Researcher: The target is a bacterial SMI1/KNR4 family protein, with this sequence: MEQLLTKTEMPEWFSYPREFLRIVEQNLLNFDPWIILEGERLRVRFGGLKKRYPNRNIIPFACREDNDDVACWDKNSRHQVIIIHDFASEGYEYVGKFDSFWDWLRTALEATIEYNE

The starting nanobody, numbered sequentially rather than by an antibody scheme, is: EVQLVESGGGLVQPGGSLTLSCAASGFTVSDYDMAWYRQAPGKKRELVAGINTDGSTGYMDSVKGRFTISRDNAKNSVYLQMNSLRAEDTAVYYCATYIDRPRGSFTVLLMLWGQGTLVTVSS

Backbone model:
Amino acid sequence: MEQLLTKTEMPEWFSYPREFLRIVEQNLLNFDPWIILEGERLRVRFGGLKKRYPNRNIIPFACREDNDDVACWDKNSRHQVIIIHDFASEGYEYVGKFDSFWDWLRTALEATIEYNE
Amino acid sequence: EVQLVESGGGLVQPGGSLTLSCAASGFTVSDYDMAWYRQAPGKKRELVAGINTDGSTGYMDSVKGRFTISRDNAKNSVYLQMNSLRAEDTAVYYCATYIDRPRGSFTVLLMLWGQGTLVTVSS
Repeated sequence: MEQLLTKTEMPEWFSYPREFLRIVEQNLLNFDPWIILEGERLRVRFGGLKKRYPNRNIIPFACREDNDDVACWDKNSRHQVIIIHDFASEGYEYVGKFDSFWDWLRTALEATIEYNE
Repeated sequence: EVQLVESGGGLVQPGGSLTLSCAASGFTVSDYDMAWYRQAPGKKRELVAGINTDGSTGYMDSVKGRFTISRDNAKNSVYLQMNSLRAEDTAVYYCATYIDRPRGSFTVLLMLWGQGTLVTVSS
């Protein structure tokens, strides 16, 4: 099973940001409590999100291990990352956004640091 | 120092009711989207209910119609009214929010949890 979504698996509008691919290539996948989704977990989560939020066009790339929150790219959010409460009622799932993958990564790293303080 | 403190957990029979409280200090609850999560043994924490800054609320499907989240800005507190309790509602309940923190030229969004309060539904 491929580590990330393949071209046939991903929607036509989506391609992975280059900065994300660099992080994955460097094997920087665990920012506890955030982890990068890969393989079967990525596909199960992607399929589940399409069922639970059919009116969103989102691609998950990371999830929290301590709850059901997910970081996603959104079709209408130009390189932005959104965080959603997965399994929330439709319309309540939105948590926040970041202007870039780098901005989300800063948050993920700070969460890792806070966990160890 | 920012802090959330949950209270109100206990032992209750199926069909019973319980009100959980979450007192915040170090920040104003009305400025943040607030949530209740719960964690049963061996499972990760799952979202139960949320209340946005504009007052709108959301619930997981299994608790809709039974649980009500509310906010009292004067007491800087959030509540979870739980009615028609079932055995599967047994868990440690946590109050939580993503709180923004400045870090020099950027801002991070960190999850703040309380210590949790245990709810046991058993006959």

Modeller: The structures and binding changes are all computed predictions, not measurements.

Researcher: What does p.Arg103Thr, in the binder's CDR3, do?

Modeller: Predicted affinity is lower. Arg103 lies against target Glu110 and forms a salt bridge with it. Threonine is short and neutral, so losing that charge pair is a likely cause, though the variant cannot be placed reliably on the target. The starting design remains the incumbent.

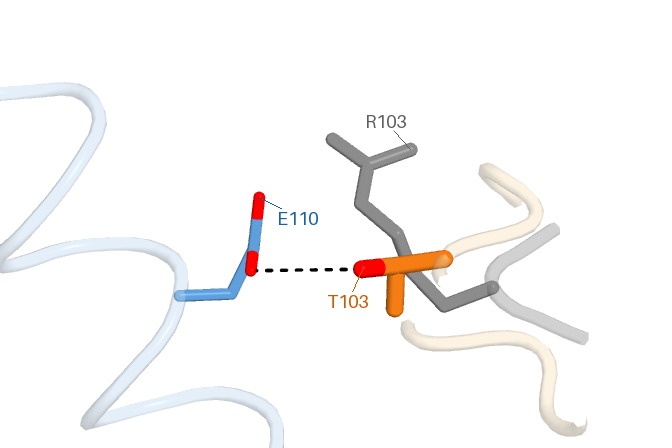
Binder mutation p.Arg103Thr beside target Glu110, with the old side chain gray, the new one orange and target residues blue. Only one of the repeated predictions is pictured each time, with dashes for its possible hydrogen bonds; some don't hold up in repeat predictions, and the text doesn't count them.

Researcher: How about one mutation in each CDR: p.Asp33Ile, p.Asn52Val and p.Leu110Arg?

Modeller: That design has far lower predicted affinity. In the incumbent, Asp33 grazes target Val95, Asn52 rests on target Tyr92, and Leu110 sits against Glu110 and Ala111 on a target helix. Two polar side chains become hydrophobic and a hydrophobic one becomes charged. No dependable binding arrangement emerges, so I cannot say which matters most.

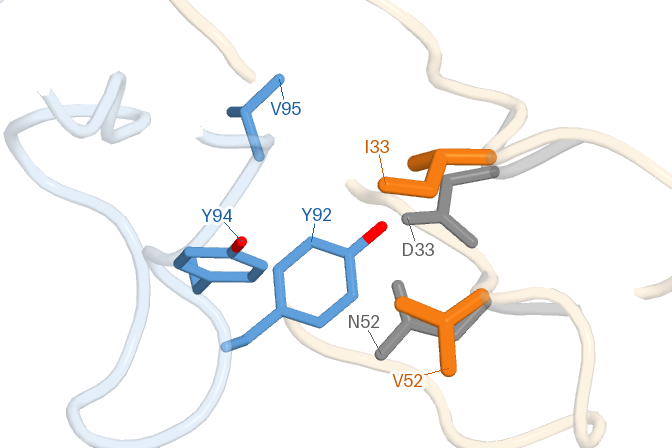
Mutations p.Asp33Ile and p.Asn52Val near target Tyr92, Tyr94 and Val95, with the variant laid onto the earlier design's pose.

Researcher: And p.Arg103Tyr, p.Val108Gln and p.Leu110Phe, all in CDR3?

Modeller: Predicted affinity is much lower than the incumbent's. All three original residues touch target Glu110, and Val108 also meets target Arg106 and Thr107. Removing a charge, making a hydrophobic contact polar and adding a bulky ring may together spoil the fit along this helix, but the variant's placement is too uncertain to confirm that.

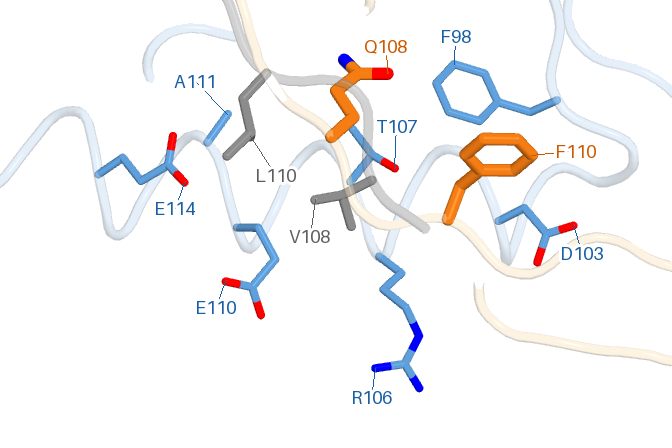
Mutations p.Val108Gln and p.Leu110Phe near target Arg106, Thr107, Glu110 and Ala111.

Researcher: What happens with p.Tyr59Trp in CDR2 and p.Phe106Tyr in CDR3?

Modeller: Predicted affinity is higher, and this becomes the incumbent. Trp59 keeps the hydrogen bonds to target Ser89; these use the binder's backbone, so they can survive a side-chain swap. Tyr106 leans on target Arg106 as phenylalanine does. Elsewhere, binder Leu110 gains contact with target Glu114. The mutated residues keep the same partners, so their contacts neither explain the gain nor show which deserves credit.

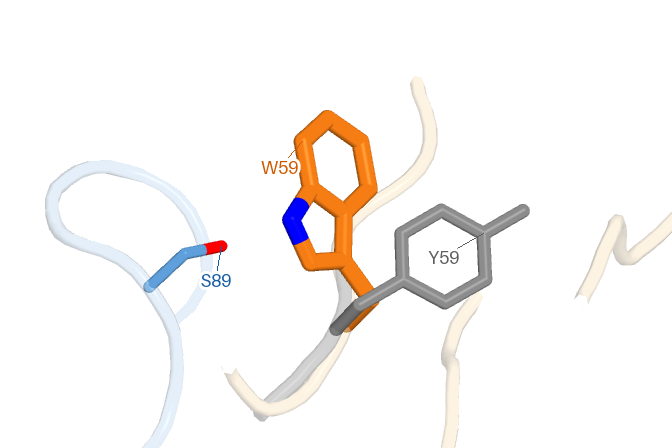
Mutation p.Tyr59Trp beside target Ser89.

Researcher: On that background, what does p.Asn52Lys in CDR2 give?

Modeller: It gives higher predicted affinity and is carried forward. In the incumbent, Asn52 only brushes target Tyr92. The longer lysine lies against that residue and donates a hydrogen bond to the backbone of target Gly91. This better reach into the loop seems to outweigh losses elsewhere: binder Tyr37's hydrogen bond to target Asp69, and the packing of binder Lys44 and Leu110 against target Asp66 and Glu114, respectively.

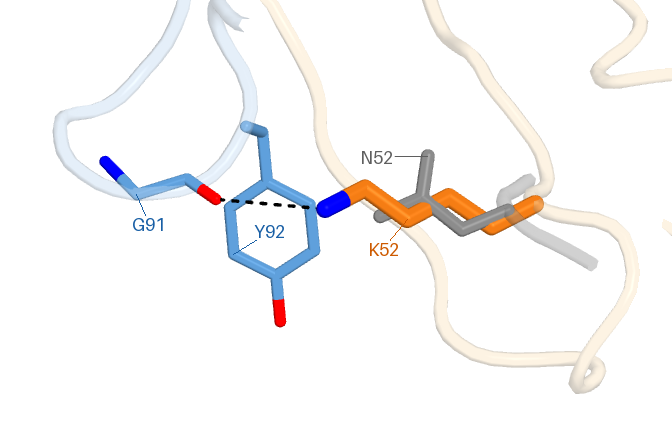
Mutation p.Asn52Lys beside target Gly91 and Tyr92.

Researcher: What about p.Lys52Met with p.Arg103Tyr and p.Met111Leu?

Modeller: Predicted affinity comes out far lower. Met52 still touches target Tyr92, but its side chain cannot hydrogen bond to Gly91. Tyr103 likewise touches target Glu110 without the salt bridge, while Leu111, in CDR3, settles against target Arg64. The two lost polar interactions are the likely cost, which suggests that packing alone does not replace them.

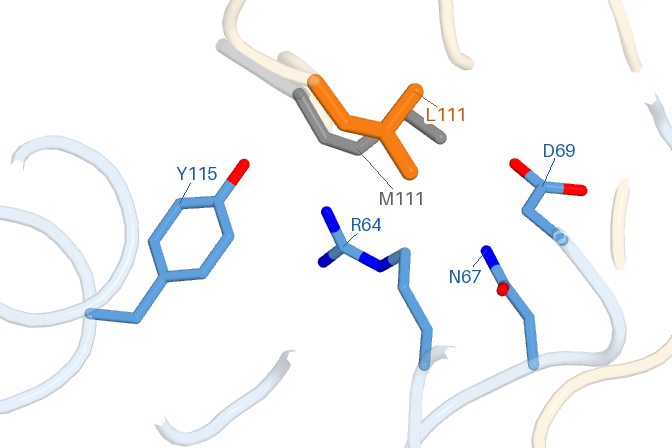
Mutation p.Met111Leu near target Arg64, Asn67 and Asp69.

Researcher: How does p.Lys52Asn fare with p.Tyr106Ala?

Modeller: The pair leaves predicted affinity much lower. Asn52 gives up the bond to target Gly91 and scarcely reaches Tyr92, while Ala106 has no ring to lay against target Arg106. Binder Tyr37 regains its bond to target Asp69, and binder Arg101 forms a salt bridge with target Glu114, but these apparently do not compensate for shortening both side chains.

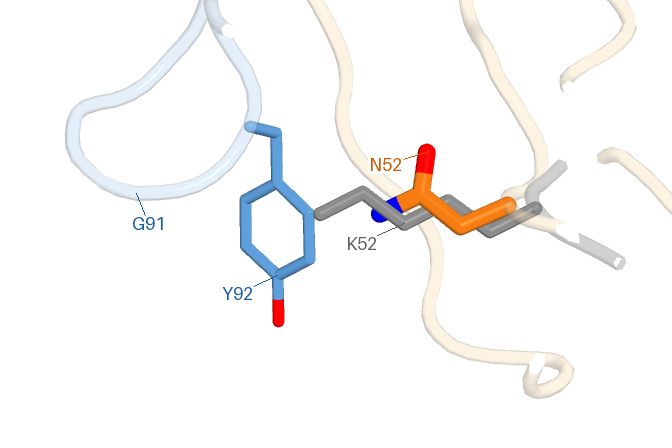
Mutation p.Lys52Asn beside target Gly91 and Tyr92.

Researcher: And p.Gly58Leu in CDR2 with p.Leu110Asn in CDR3?

Modeller: Far lower predicted affinity results. Leu58 presses on target Tyr92, which glycine hardly touches, but binder Lys52 loses its hydrogen bond to target Gly91, and the backbone of binder Thr57 loses its bond to Tyr92. Asn110 keeps contact with target Ala111 and trades packing against Glu110 for a hydrogen bond to Glu114. Binder Val108 also parts from target Arg106. Added bulk may displace CDR2, though either mutation could contribute.

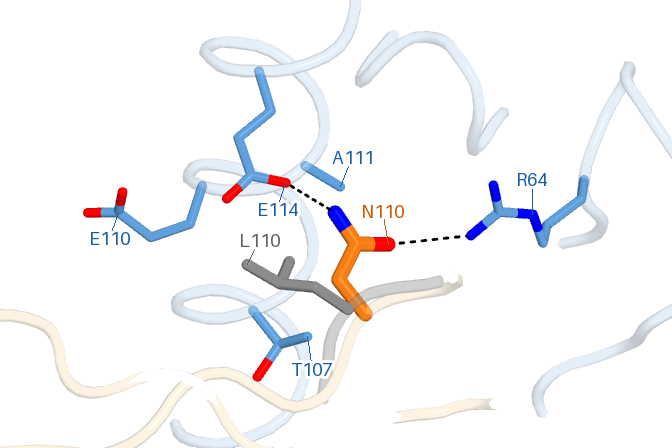
Mutation p.Leu110Asn near target Glu110, Ala111 and Glu114.

Researcher: What does p.Tyr98Ser, near the start of CDR3, do alone?

Modeller: Predicted affinity is far lower. Tyr98 hydrogen bonds to target Asp69 and nestles against both Asp69 and Val95 on the target's strands. Serine keeps a hydroxyl but has neither the reach nor the ring, so it probably serves neither role. The variant has no trustworthy placement from which to read new contacts.

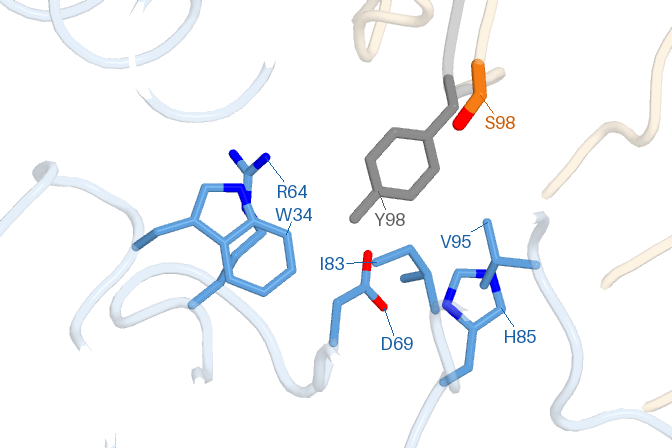
Mutation p.Tyr98Ser among target Trp34, Asp69, Ile83 and Val95.

Researcher: And p.Tyr98Arg at the same position?

Modeller: Here too predicted affinity is much lower, and how the variant would sit is unresolved. Arginine is long and could in principle pair with target Asp69, but it would bring a charge close to hydrophobic Val95. I infer that length and a hydrogen-bond donor are not enough, and that this site prefers tyrosine's ring and shape.

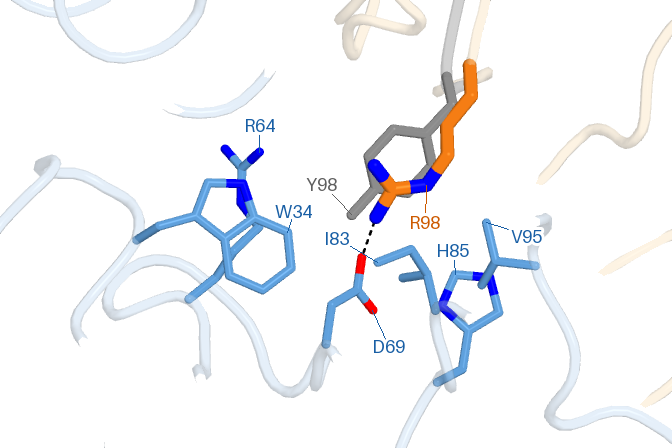
Mutation p.Tyr98Arg among target Arg64, Asp69, His85 and Val95.

Researcher: What comes of p.Gly58Ile by itself?

Modeller: It lowers predicted affinity. Ile58 gains packing against target Tyr92, but as in the Leu58 design, the hydrogen bonds from binder Lys52 to target Gly91 and from binder Thr57 to Tyr92 disappear. Binder Tyr37 and Leu110 recover their interactions with target Asp69 and Glu114, without making up the difference. Glycine's lack of a side chain may let CDR2 sit close to this loop.

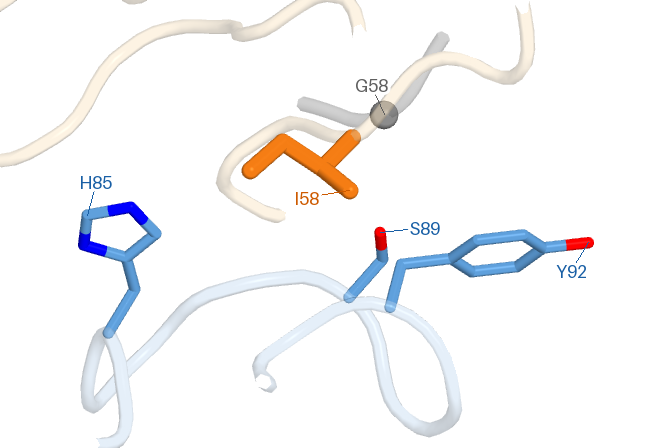
Mutation p.Gly58Ile near target His85, Ser89 and Tyr92.

Researcher: How about p.Ser56Ile and p.Gly58Glu in CDR2, plus p.Thr107Ser in CDR3?

Modeller: Compared with the incumbent, predicted affinity is lower. Ile56 and Glu58 both make fuller contact with target Tyr92, while binder Ser107 loses a faint touch on target Thr107. Binder Lys52 switches its hydrogen bond from target Gly91 to Tyr94, binder Thr57 loses its bond to Tyr92, and binder Trp59 loses its backbone-to-backbone bond with target Ser89. That fits crowding at position 58, although this design does not isolate it.

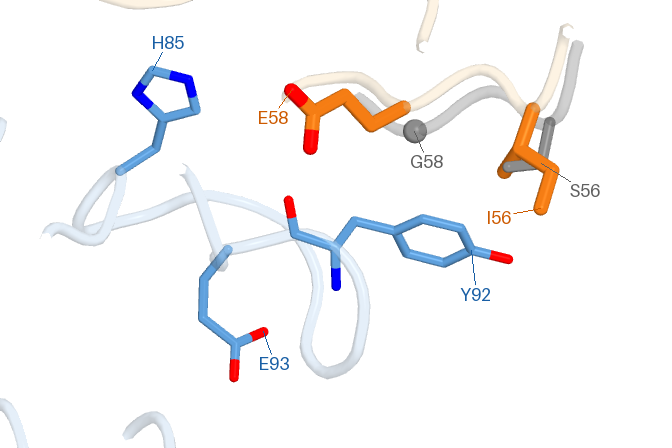
Mutations p.Gly58Glu and p.Ser56Ile near target His85, Tyr92 and Glu93.

Researcher: What is the effect of p.Leu110Lys?

Modeller: Predicted affinity is lower with lysine. It leaves leucine's place against target Glu110 and Ala111 and lies against Glu114, without forming a salt bridge. Gains elsewhere, including binder Tyr98 against target Ile83, do not rescue it. Nearby acidic residues apparently do not guarantee that a positive charge will help.

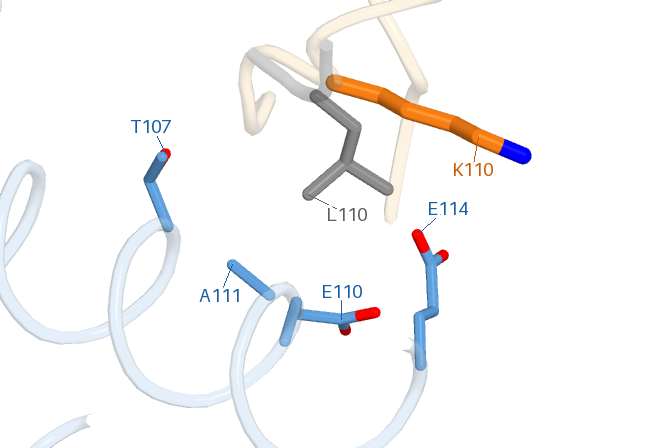
Mutation p.Leu110Lys near target Glu110, Ala111 and Glu114.

Researcher: And p.Met111Leu on its own?

Modeller: Predicted affinity is essentially unchanged, so the incumbent stays. Methionine skims target Arg64, Asn67 and Asp69, whereas leucine rests more fully on Arg64. Binder Tyr37 regains its bond to Asp69 and binder Met60 meets target Phe87, with no clear benefit. This suggests that the earlier large drop in a design containing Leu111 owes more to Met52, Tyr103 or both.

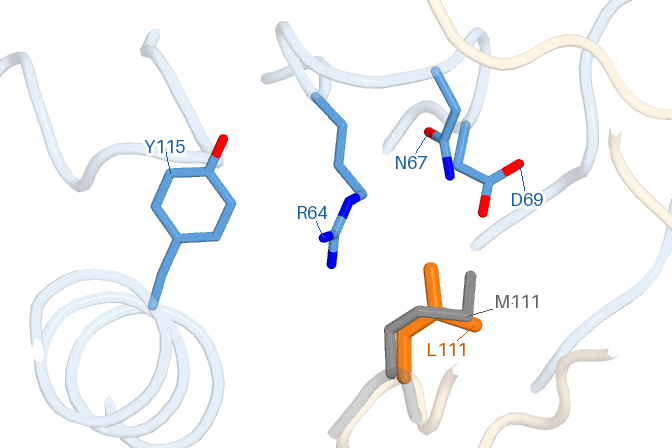
Mutation p.Met111Leu beside target Arg64, Asn67, Asp69 and Tyr115.

Researcher: What if p.Ser56Ile, p.Leu110Ser and p.Met111Leu come together?

Modeller: Predicted affinity is higher, and all three enter the incumbent. Ser110 exchanges packing against target Glu110 and Ala111 for a hydrogen bond to Glu114. Leu111 rests on target Arg64, and Ile56, like serine, only grazes target Tyr92. In the binder's framework, Lys44 gains contact with target Asp66 and Leu47 with Tyr92, and Lys44 is no longer near the like charge of target Arg41. Binder Lys52 moves its hydrogen bond from the backbone of Gly91 to that of Tyr92, while binder Thr57 loses its bond to Tyr92. A small hydroxyl may suit the acidic helix, but the gain belongs to the combination.

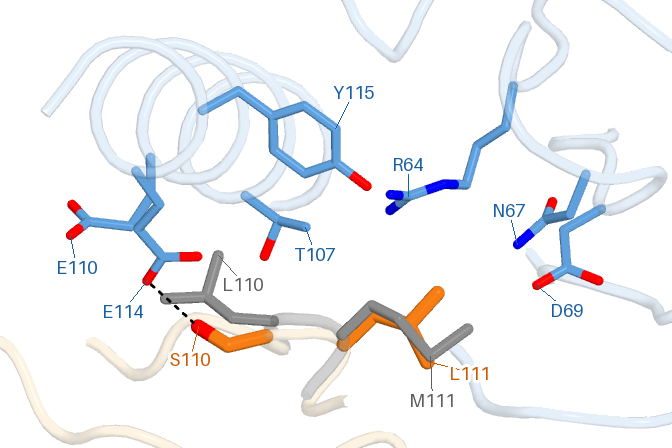
Mutations p.Leu110Ser and p.Met111Leu near target Arg64, Glu110 and Glu114.

Researcher: From there, what do p.Ile51Val in CDR2 and p.Tyr98Lys do?

Modeller: They make predicted affinity far lower, with no reliable arrangement of the complex. Ile51 has only marginal contact with target Tyr92, whereas Tyr98 engages target Asp69 and Val95. Given the serine and arginine results, losing the tyrosine is the likelier cause, though valine's effect is not separated.

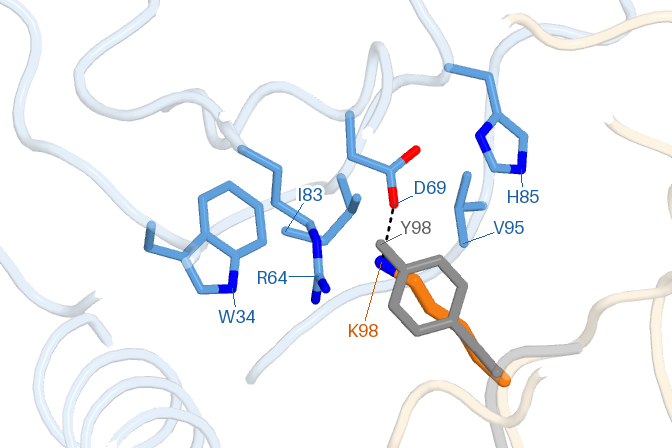
Mutation p.Tyr98Lys among target Trp34, Asp69, His85 and Val95.

Researcher: And p.Asp33Ser, p.Gly58Ala and p.Tyr106Trp?

Modeller: Predicted affinity is much lower than the incumbent's. Ser33 loses aspartate's slight touch on target Tyr94, Ala58 meets target Tyr92, and Trp106 stays against target Arg106. Some packing is gained, including binder Ile56 against Tyr92, but binder Lys44 and Leu47 lose their contacts with target Asp66 and Tyr92. Even a methyl group at position 58 may shift the fit, though the contacts do not explain so large a drop or single out one mutation.

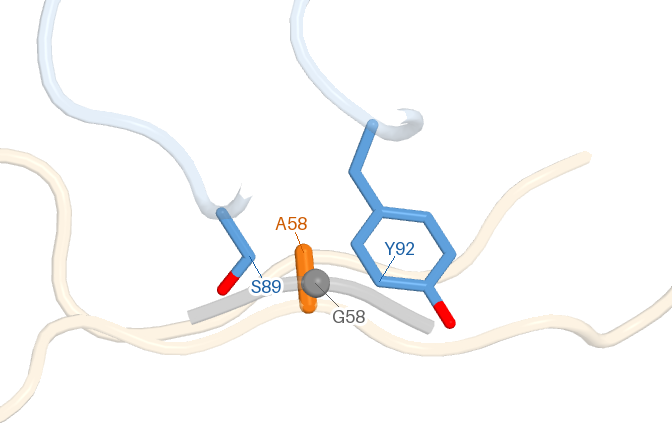
Mutation p.Gly58Ala beside target Ser89 and Tyr92.

Researcher: Which design is best overall?

Modeller: It is the incumbent carrying p.Asn52Lys, p.Ser56Ile, p.Tyr59Trp, p.Phe106Tyr, p.Leu110Ser and p.Met111Leu. Its predicted affinity is far higher than the starting design's, and its interface is modelled with confidence. Its sequence is: EVQLVESGGGLVQPGGSLTLSCAASGFTVSDYDMAWYRQAPGKKRELVAGIKTDGITGWMDSVKGRFTISRDNAKNSVYLQMNSLRAEDTAVYYCATYIDRPRGSYTVLSLLWGQGTLVTVSS

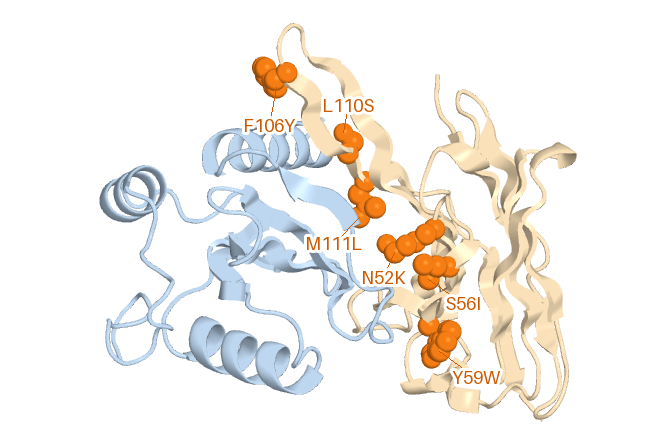
The whole final complex, with the target pale blue, the binder pale orange and side chains that differ from the start as orange spheres.

Researcher: So what does this target want from a binder?

Modeller: At the target's strands, the predictions favor tyrosine at binder position 98, offering a ring to Val95 and a hydrogen bond to Asp69. At the target loop from Ser89 to Tyr94, they favor a long donor, Lys52, that reaches the backbone, with glycine at 58 and Trp59's backbone bonded to Ser89.

Along the target helix, they favor Arg103 paired with Glu110. The best design also sets Arg101 and Ser110 against target Glu114, aromatic Tyr106 and hydrophobic Val108 against target Arg106, and Leu109 against nearby target Phe98. Its framework contributes too, although no design mutates it: Tyr37 and Leu47 meet target His85, while Lys44 and Arg45 hold the target loop from Asp66 to Asp68.

The predictions disfavor serine or a positive charge at binder position 98, removing the charge at 103, and placing a positive charge at 110. Every design with a side chain at 58 also has lower predicted affinity, though only isoleucine appears alone. Extra packing against target Tyr92 from that position is best avoided, since it seems to cost interactions the binder already makes.